Side chain substitutions in a minibinder for a YCII-related protein

The target is a YCII-related domain-containing protein from Actinomycetes.

Target sequence: MPQYAFLIYEKEIPVEDIPPEVMEANLAAPEKIEAMGARIVSEYPMQPGSTATTLQKGGAITDGPFIEGKETVAGVFVVECRDLDQAIAIGKLLPIMDGGIEIRPLHEM

Starting binder sequence: PSFQATLLIEFLEVIIEKAERGEDPDEVRGMAEYFVKDLKKYEAVNRKRRARHAELGLPPENVL

The two are predicted to dock like this:
Amino acid sequence: MPQYAFLIYEKEIPVEDIPPEVMEANLAAPEKIEAMGARIVSEYPMQPGSTATTLQKGGAITDGPFIEGKETVAGVFVVECRDLDQAIAIGKLLPIMDGGIEIRPLHEM
Amino acid sequence: PSFQATLLIEFLEVIIEKAERGEDPDEVRGMAEYFVKDLKKYEAVNRKRRARHAELGLPPENVL
């Protein structure tokens, strides 16, 4: 089965300010994904975008993410599933507050 | 670690920080009660996942 990366972009908020329904959806998501016949291959939650360091062309080093904005990469996870239609259905299980989920197929090995 | 585990750990760290700063005890207790509800949900979800994996003859799910 193909693998899809899910790049999570969110506006950073204090964890204590995450709405209860969003927290509940995050906690429930792994079981729901697997119940669809998909496999969670890997998960890479990331520290806040304020912890990022960017290397620029020409050698400059700057604090913060490469693309400046309110939304930053909060994490990446990889799912093995049937096709893009299933990957989109999996993505719809995930709560989106102030951002989005980018779904990209991985190169097959 | 999983996204589940990371969120729960970060929430607990906030509770600990608020307690250490001497913030309002009622607020800290309310956060702890909410956290316990989330932990119970996490355990229930992952119990179902582990049961499914065992029923299918799959390795235990890594839910660290």

Every structure and binding effect described here is a computer prediction, not a measurement.

The first variant carries Lys41→Arg, in the binder's second helix, and its predicted affinity stays about the same. Lys41 forms a salt bridge with the target's Glu24. Arginine still lies against Glu24 and also reaches target Leu27, but the bridge is gone, so gain and loss may cancel. The starting design remains the parent, the best design so far and the base for the next variant.

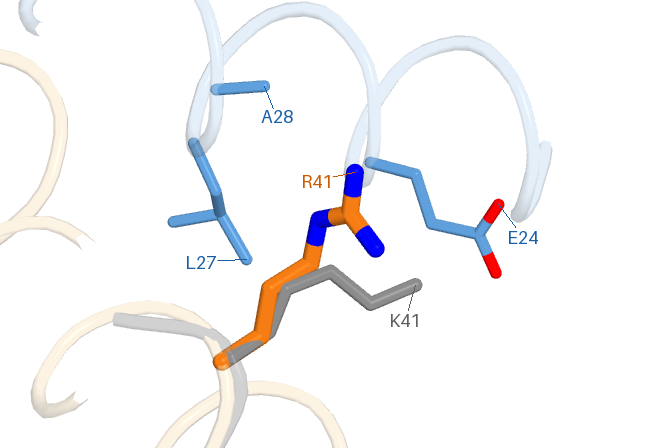
Lys41→Arg beside target Glu24, Leu27 and Ala28, with the old side chain in gray, the new one in orange and target residues in blue. Here and below, any dashes link polar atoms that lie close in one sampled model; the discussion ignores those that don't recur across predictions.

Per the model, binding after Arg52→His moves neither up nor down to any clear degree. Arg52, further along the second helix, only grazes the target's Glu34 and Ala35, and histidine makes no lasting contact. In this parent there seems to be little to lose here, and arginine stays.

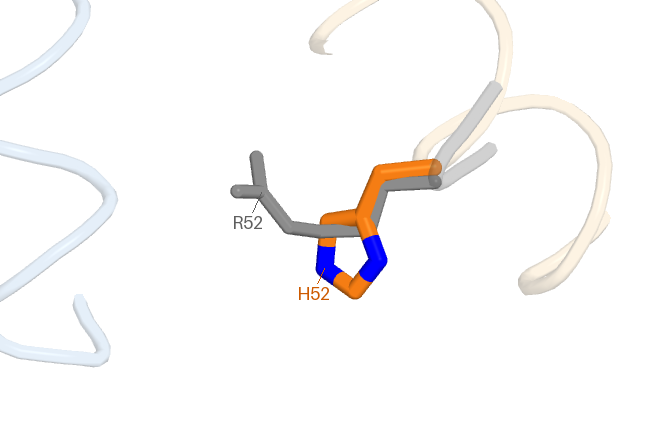
Arg52→His, with the parent laid onto the variant's pose and no target residue close enough to draw.

Carrying Tyr42→Pro, the binder is expected to attach much less firmly. Tyr42 rests against the target's Leu27 from the second helix, while the variant cannot be placed reliably on the target. Proline removes the aromatic ring and lacks the backbone NH needed for helical hydrogen bonding, so it probably disturbs both the contact and the helix.

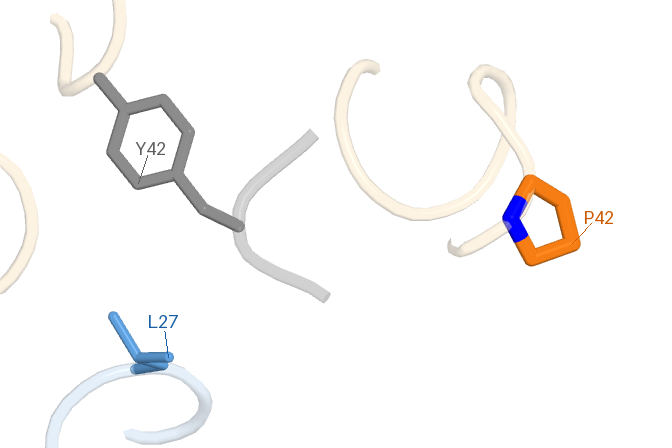
Tyr42→Pro laid onto the parent's pose, next to target Leu27.

Predicted affinity for the Lys18→Asn + Arg49→Tyr variant goes down sharply. Lys18, in the first helix, only brushes the target's Glu16. Arg49, in the second, lies along target Pro30 and Glu31 and forms a salt bridge with Glu34. The variant has no trustworthy bound structure. Losing the charge at position 49 is the likelier cause, though the pair does not separate the effects.

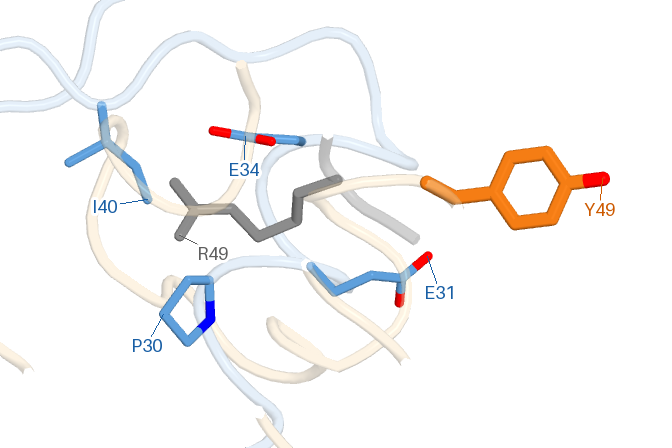
Arg49→Tyr laid onto the parent's pose, among target Pro30, Glu31, Glu34 and Ile40.

Modelled binding after Leu7→Trp + Tyr42→Ser moves far below the parent's. Leu7 sits against the target's Met23 and Asn26 from the first helix, and Tyr42 meets target Leu27. No convincing complex emerges for the variant. Tryptophan may be too bulky for its site, serine may be too small to cover Leu27, or both.

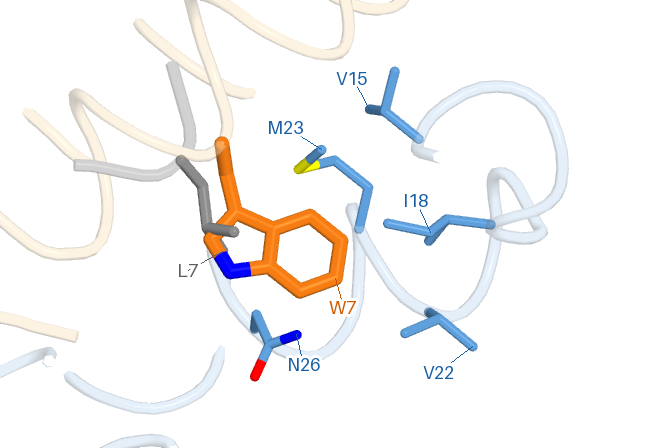
Leu7→Trp with target Val15, Ile18, Val22, Met23 and Asn26.

With Glu10→Asn + Arg49→Glu, the binder is predicted to hold on much less firmly. Glu10, in the first helix, touches the target's Val15, and Arg49 pairs with target Glu34. The variant's placement is uncertain, but a negative charge at position 49 would plausibly be repelled by the target's Glu31 and Glu34. The shorter side chain at position 10 could also contribute.

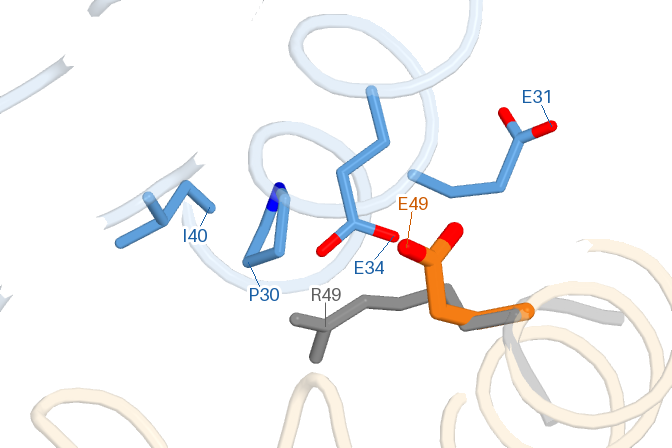
Arg49→Glu laid onto the parent's pose, with target Pro30, Glu31, Glu34 and Ile40.

Predicted affinity for the Lys41→Leu variant goes up by a large margin. Leucine gives up the salt bridge to the target's Glu24 but stays in contact with it and adds target Leu27, while the binder's Lys37 takes over the bridge. Arginine also reaches Leu27 without benefit, so the gain probably reflects a fully nonpolar partner for that leucine, perhaps helped by the relocated charge pair. The hydrogen bond from binder Gln4 shifts from the backbone of target Leu27 to that of Asn26, as it also does with arginine. This variant becomes the parent.

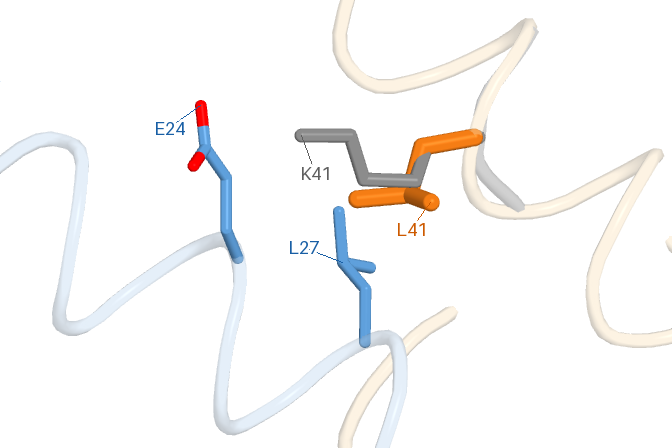
Lys41→Leu beside target Glu24 and Leu27.

Per the model, binding after Lys37→Arg moves steeply downward from the new parent. Lys37, in the second helix, now supplies the salt bridge to the target's Glu24, and with arginine there is no dependable bound arrangement. The charge is unchanged, and the contacts do not explain so large a loss.

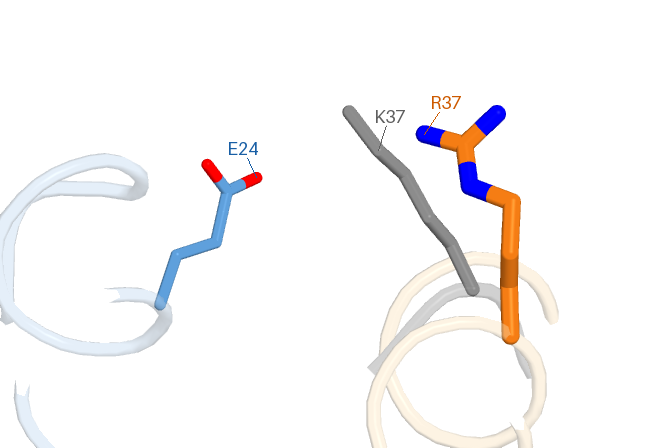
Lys37→Arg laid onto the parent's pose, near target Glu24.

Carrying Arg52→Phe, the binder is expected to attach far less firmly. In this parent, Arg52 forms a salt bridge with the target's Glu31 and leans on Glu34 and Ala35. The variant's position on the target is unresolved. Phenylalanine can neither pair with a charge nor donate a conventional hydrogen bond, which likely makes it a poor match for this acidic patch.

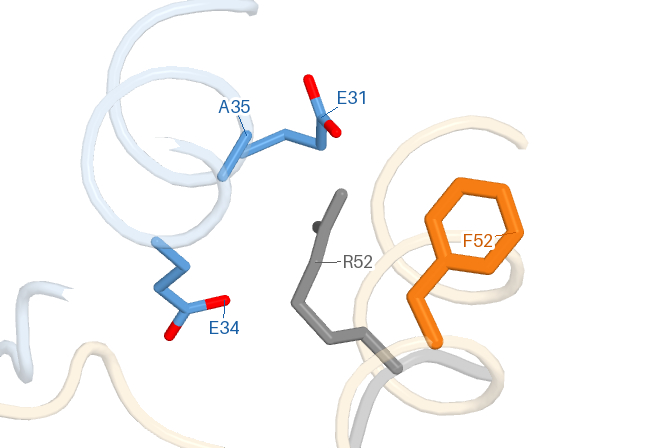
Arg52→Phe laid onto the parent's pose, with target Glu31, Glu34 and Ala35.

Predicted affinity for the Phe11→Lys variant falls a long way. Phe11, in the first helix, lays its ring against the target's Val15 and Glu16, and the variant yields no reliable complex. Lysine might look like a natural partner for Glu16, but the result suggests that a broad packing surface matters more here than an opposite charge.

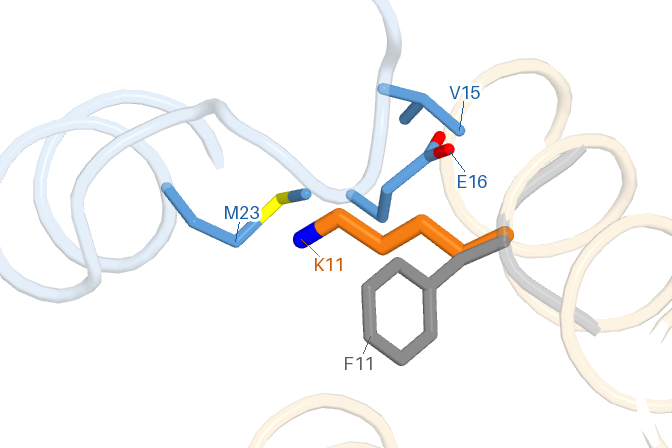
Phe11→Lys laid onto the parent's pose, with target Val15, Glu16 and Met23.

Computed binding after Thr6→Val stays roughly level with the parent. Both side chains meet the target's Pro45 from the first helix. Valine has nearly the shape of threonine, with a methyl in place of the hydroxyl, so the hydroxyl appears to matter little. The parent keeps Thr6.

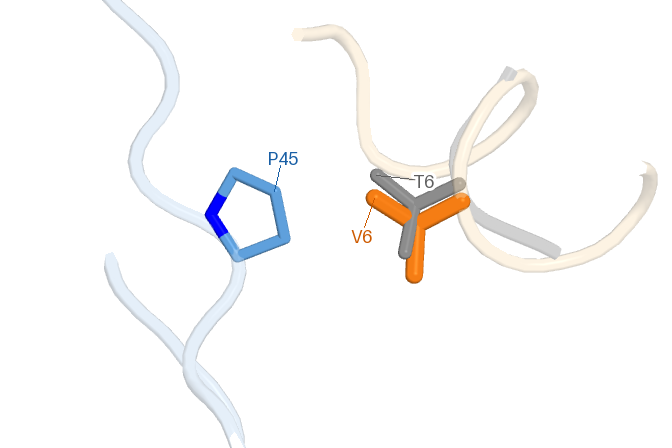
Thr6→Val next to target Pro45.

With Lys48→Leu, the binder is predicted to attach with about equal firmness. Lys48, in the second helix, lies against the target's Glu31 without forming a salt bridge, and leucine preserves that contact. The carbon portion of either side chain seems sufficient, and the substitution is not carried forward.

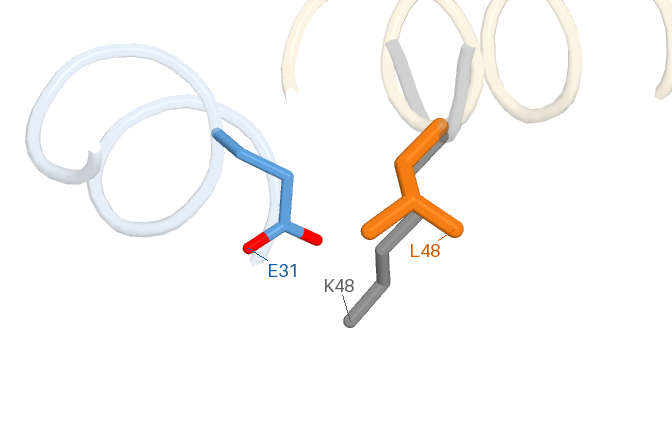
Lys48→Leu next to target Glu31.

Predicted affinity for the Arg49→Leu variant goes down. Leucine still touches the target's Pro30 and Glu34, but loses the contact with Glu31 and the salt bridge to Glu34. Nearby, binder Lys48 replaces Arg52 as the charge partner of target Glu31, and Arg52 leaves target Ala35. This single substitution shows that Arg49 matters in its own right, most likely through its charge and reach.

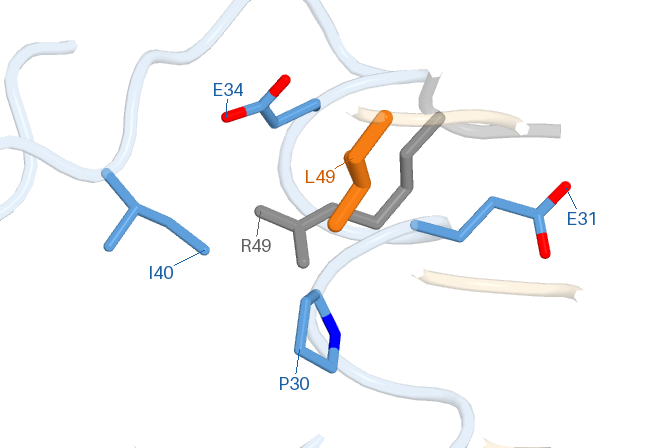
Arg49→Leu among target Pro30, Glu31, Glu34 and Ile40.

Per the model, binding after Gln4→Phe drops sharply. Gln4, early in the first helix, hydrogen bonds to the backbone of the target's Asn26 and fits against Leu27 and Pro30. Phenylalanine retains only the Leu27 contact, and binder Leu7 also loses touch with target Asn26. The glutamine amide probably helps position this end of the helix in a way that a nonpolar ring cannot.

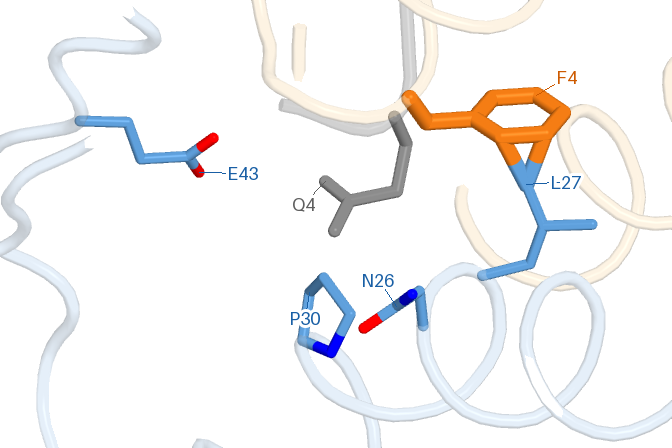
Gln4→Phe with target Asn26, Leu27, Pro30 and Glu43.

Carrying Phe11→Tyr + Glu61→Pro, the binder is expected to attach more firmly. Tyrosine keeps the ring against the target's Val15 and Glu16, while position 61, in a loop near the binder's end, has no stable target contact before or after. Binder Arg52 gains a hydrogen bond to the backbone of target Glu34, giving up its bridge to Glu31 and its contact with Ala35.

These contacts offer no clear explanation. Glu61 lies near target Glu34 in the starting design, so removing its charge may ease some repulsion, but neither substitution can be credited alone. Both pass into the new parent.

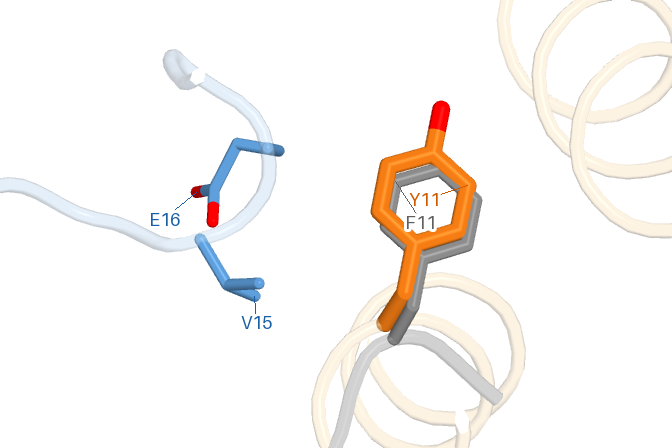
Phe11→Tyr beside target Val15 and Glu16.

Predicted affinity for the Leu8→Met + Asn62→His variant goes down substantially. Leu8, in the first helix, sits against the target's Leu27, and methionine does not maintain that contact. In the loop, Asn62 only skims target Glu43, whereas histidine settles against Ser42. The binder's Thr6, Leu7 and Val45 also lose their respective contacts with target Pro45, Asn26 and Ala28. This suggests a broader shift in fit, which either substitution could cause.

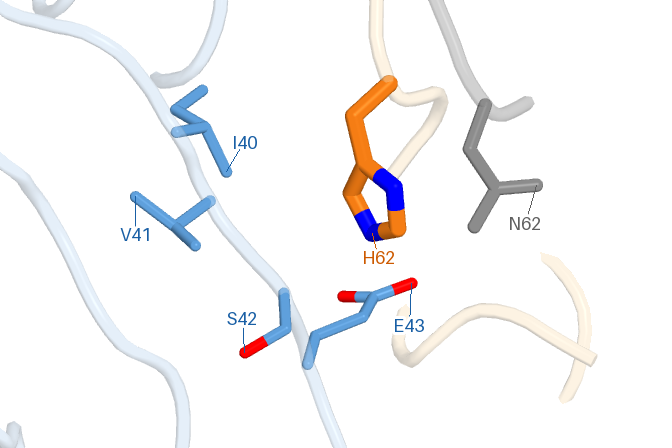
Asn62→His with target Ile40, Val41, Ser42 and Glu43.

Modelled binding after Asp38→Ala moves upward relative to the parent. Asp38, in the second helix, touches the target's Leu27 but holds a negative charge close to target Glu24. Alanine hardly reaches Leu27, so the benefit probably comes from removing that repulsion, perhaps aided by alanine's preference for helices. Binder Tyr34 gains contact with target Met23, and the improvement comes despite binder Lys37 losing its bridge to Glu24. This variant becomes the parent.

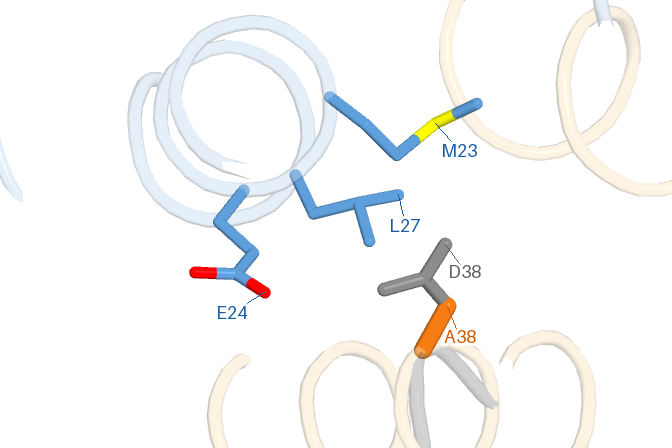
Asp38→Ala with target Met23, Glu24 and Leu27.

With Val14→Ala, the binder is predicted to hold about as firmly as the parent. Val14, in the first helix, rests on the target's Glu16, while alanine makes only glancing contact with Val15 and Glu16. The binder's Lys18 now forms a salt bridge with Glu16 and its Met31 touches the same residue, which may offset the lost packing. The parent keeps Val14.

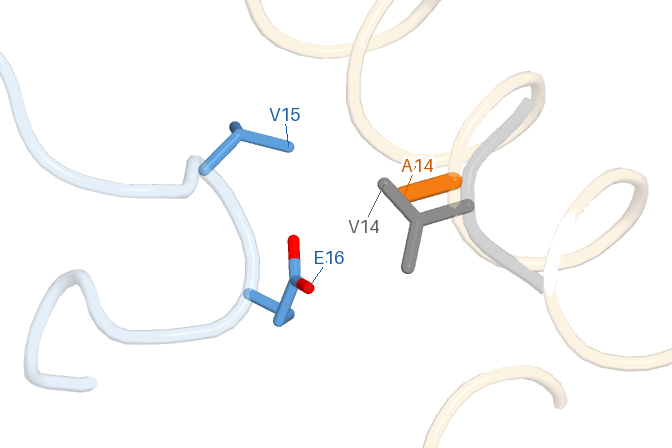
Val14→Ala beside target Val15 and Glu16.

The best design overall carries Phe11→Tyr + Asp38→Ala + Lys41→Leu + Glu61→Pro. Its predicted binding is far better than the starting design's, and its interface is modelled with confidence.

Final binder sequence: PSFQATLLIEYLEVIIEKAERGEDPDEVRGMAEYFVKALKLYEAVNRKRRARHAELGLPPPNVL

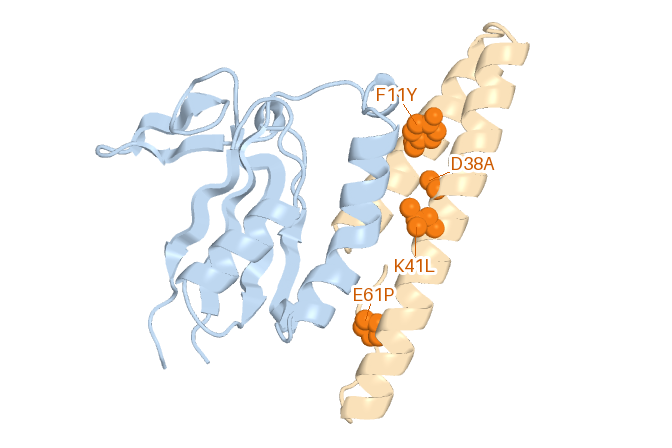
The whole final complex, with the target in pale blue, the binder in pale orange and the side chains that differ from the start as orange spheres.

Along the binder's first helix, the predictions favor close packing supported by hydrogen bonds. Phe3, never varied here, nestles among target Glu43, Tyr44, Pro45, Gly75, Val76 and Phe77. Position 4 favors glutamine, which can bond to the target's backbone, and position 11 favors an aromatic ring over target Val15 and Glu16. Leu7 and Leu8 cover target Met23, Asn26 and Leu27 and look worth keeping, although each is changed only as part of a pair. Position 6 tolerates valine, and position 14 tolerates alanine.

Along the second helix, the predictions favor nonpolar surface around target Leu27, supplied by binder Leu41 and Tyr42, with a small neutral residue at position 38. Further along, the target's Glu31 and Glu34 suit positive or hydrogen bonding partners, such as binder Arg49, Arg52 and His53. Position 37 prefers lysine to arginine, for reasons that remain unclear. The predictions argue against acidic side chains near target Glu24 or Glu34, proline within the second helix, lysine in place of the ring at position 11, and nonpolar replacements that erase the polar interactions of binder Gln4, Arg49 or Arg52.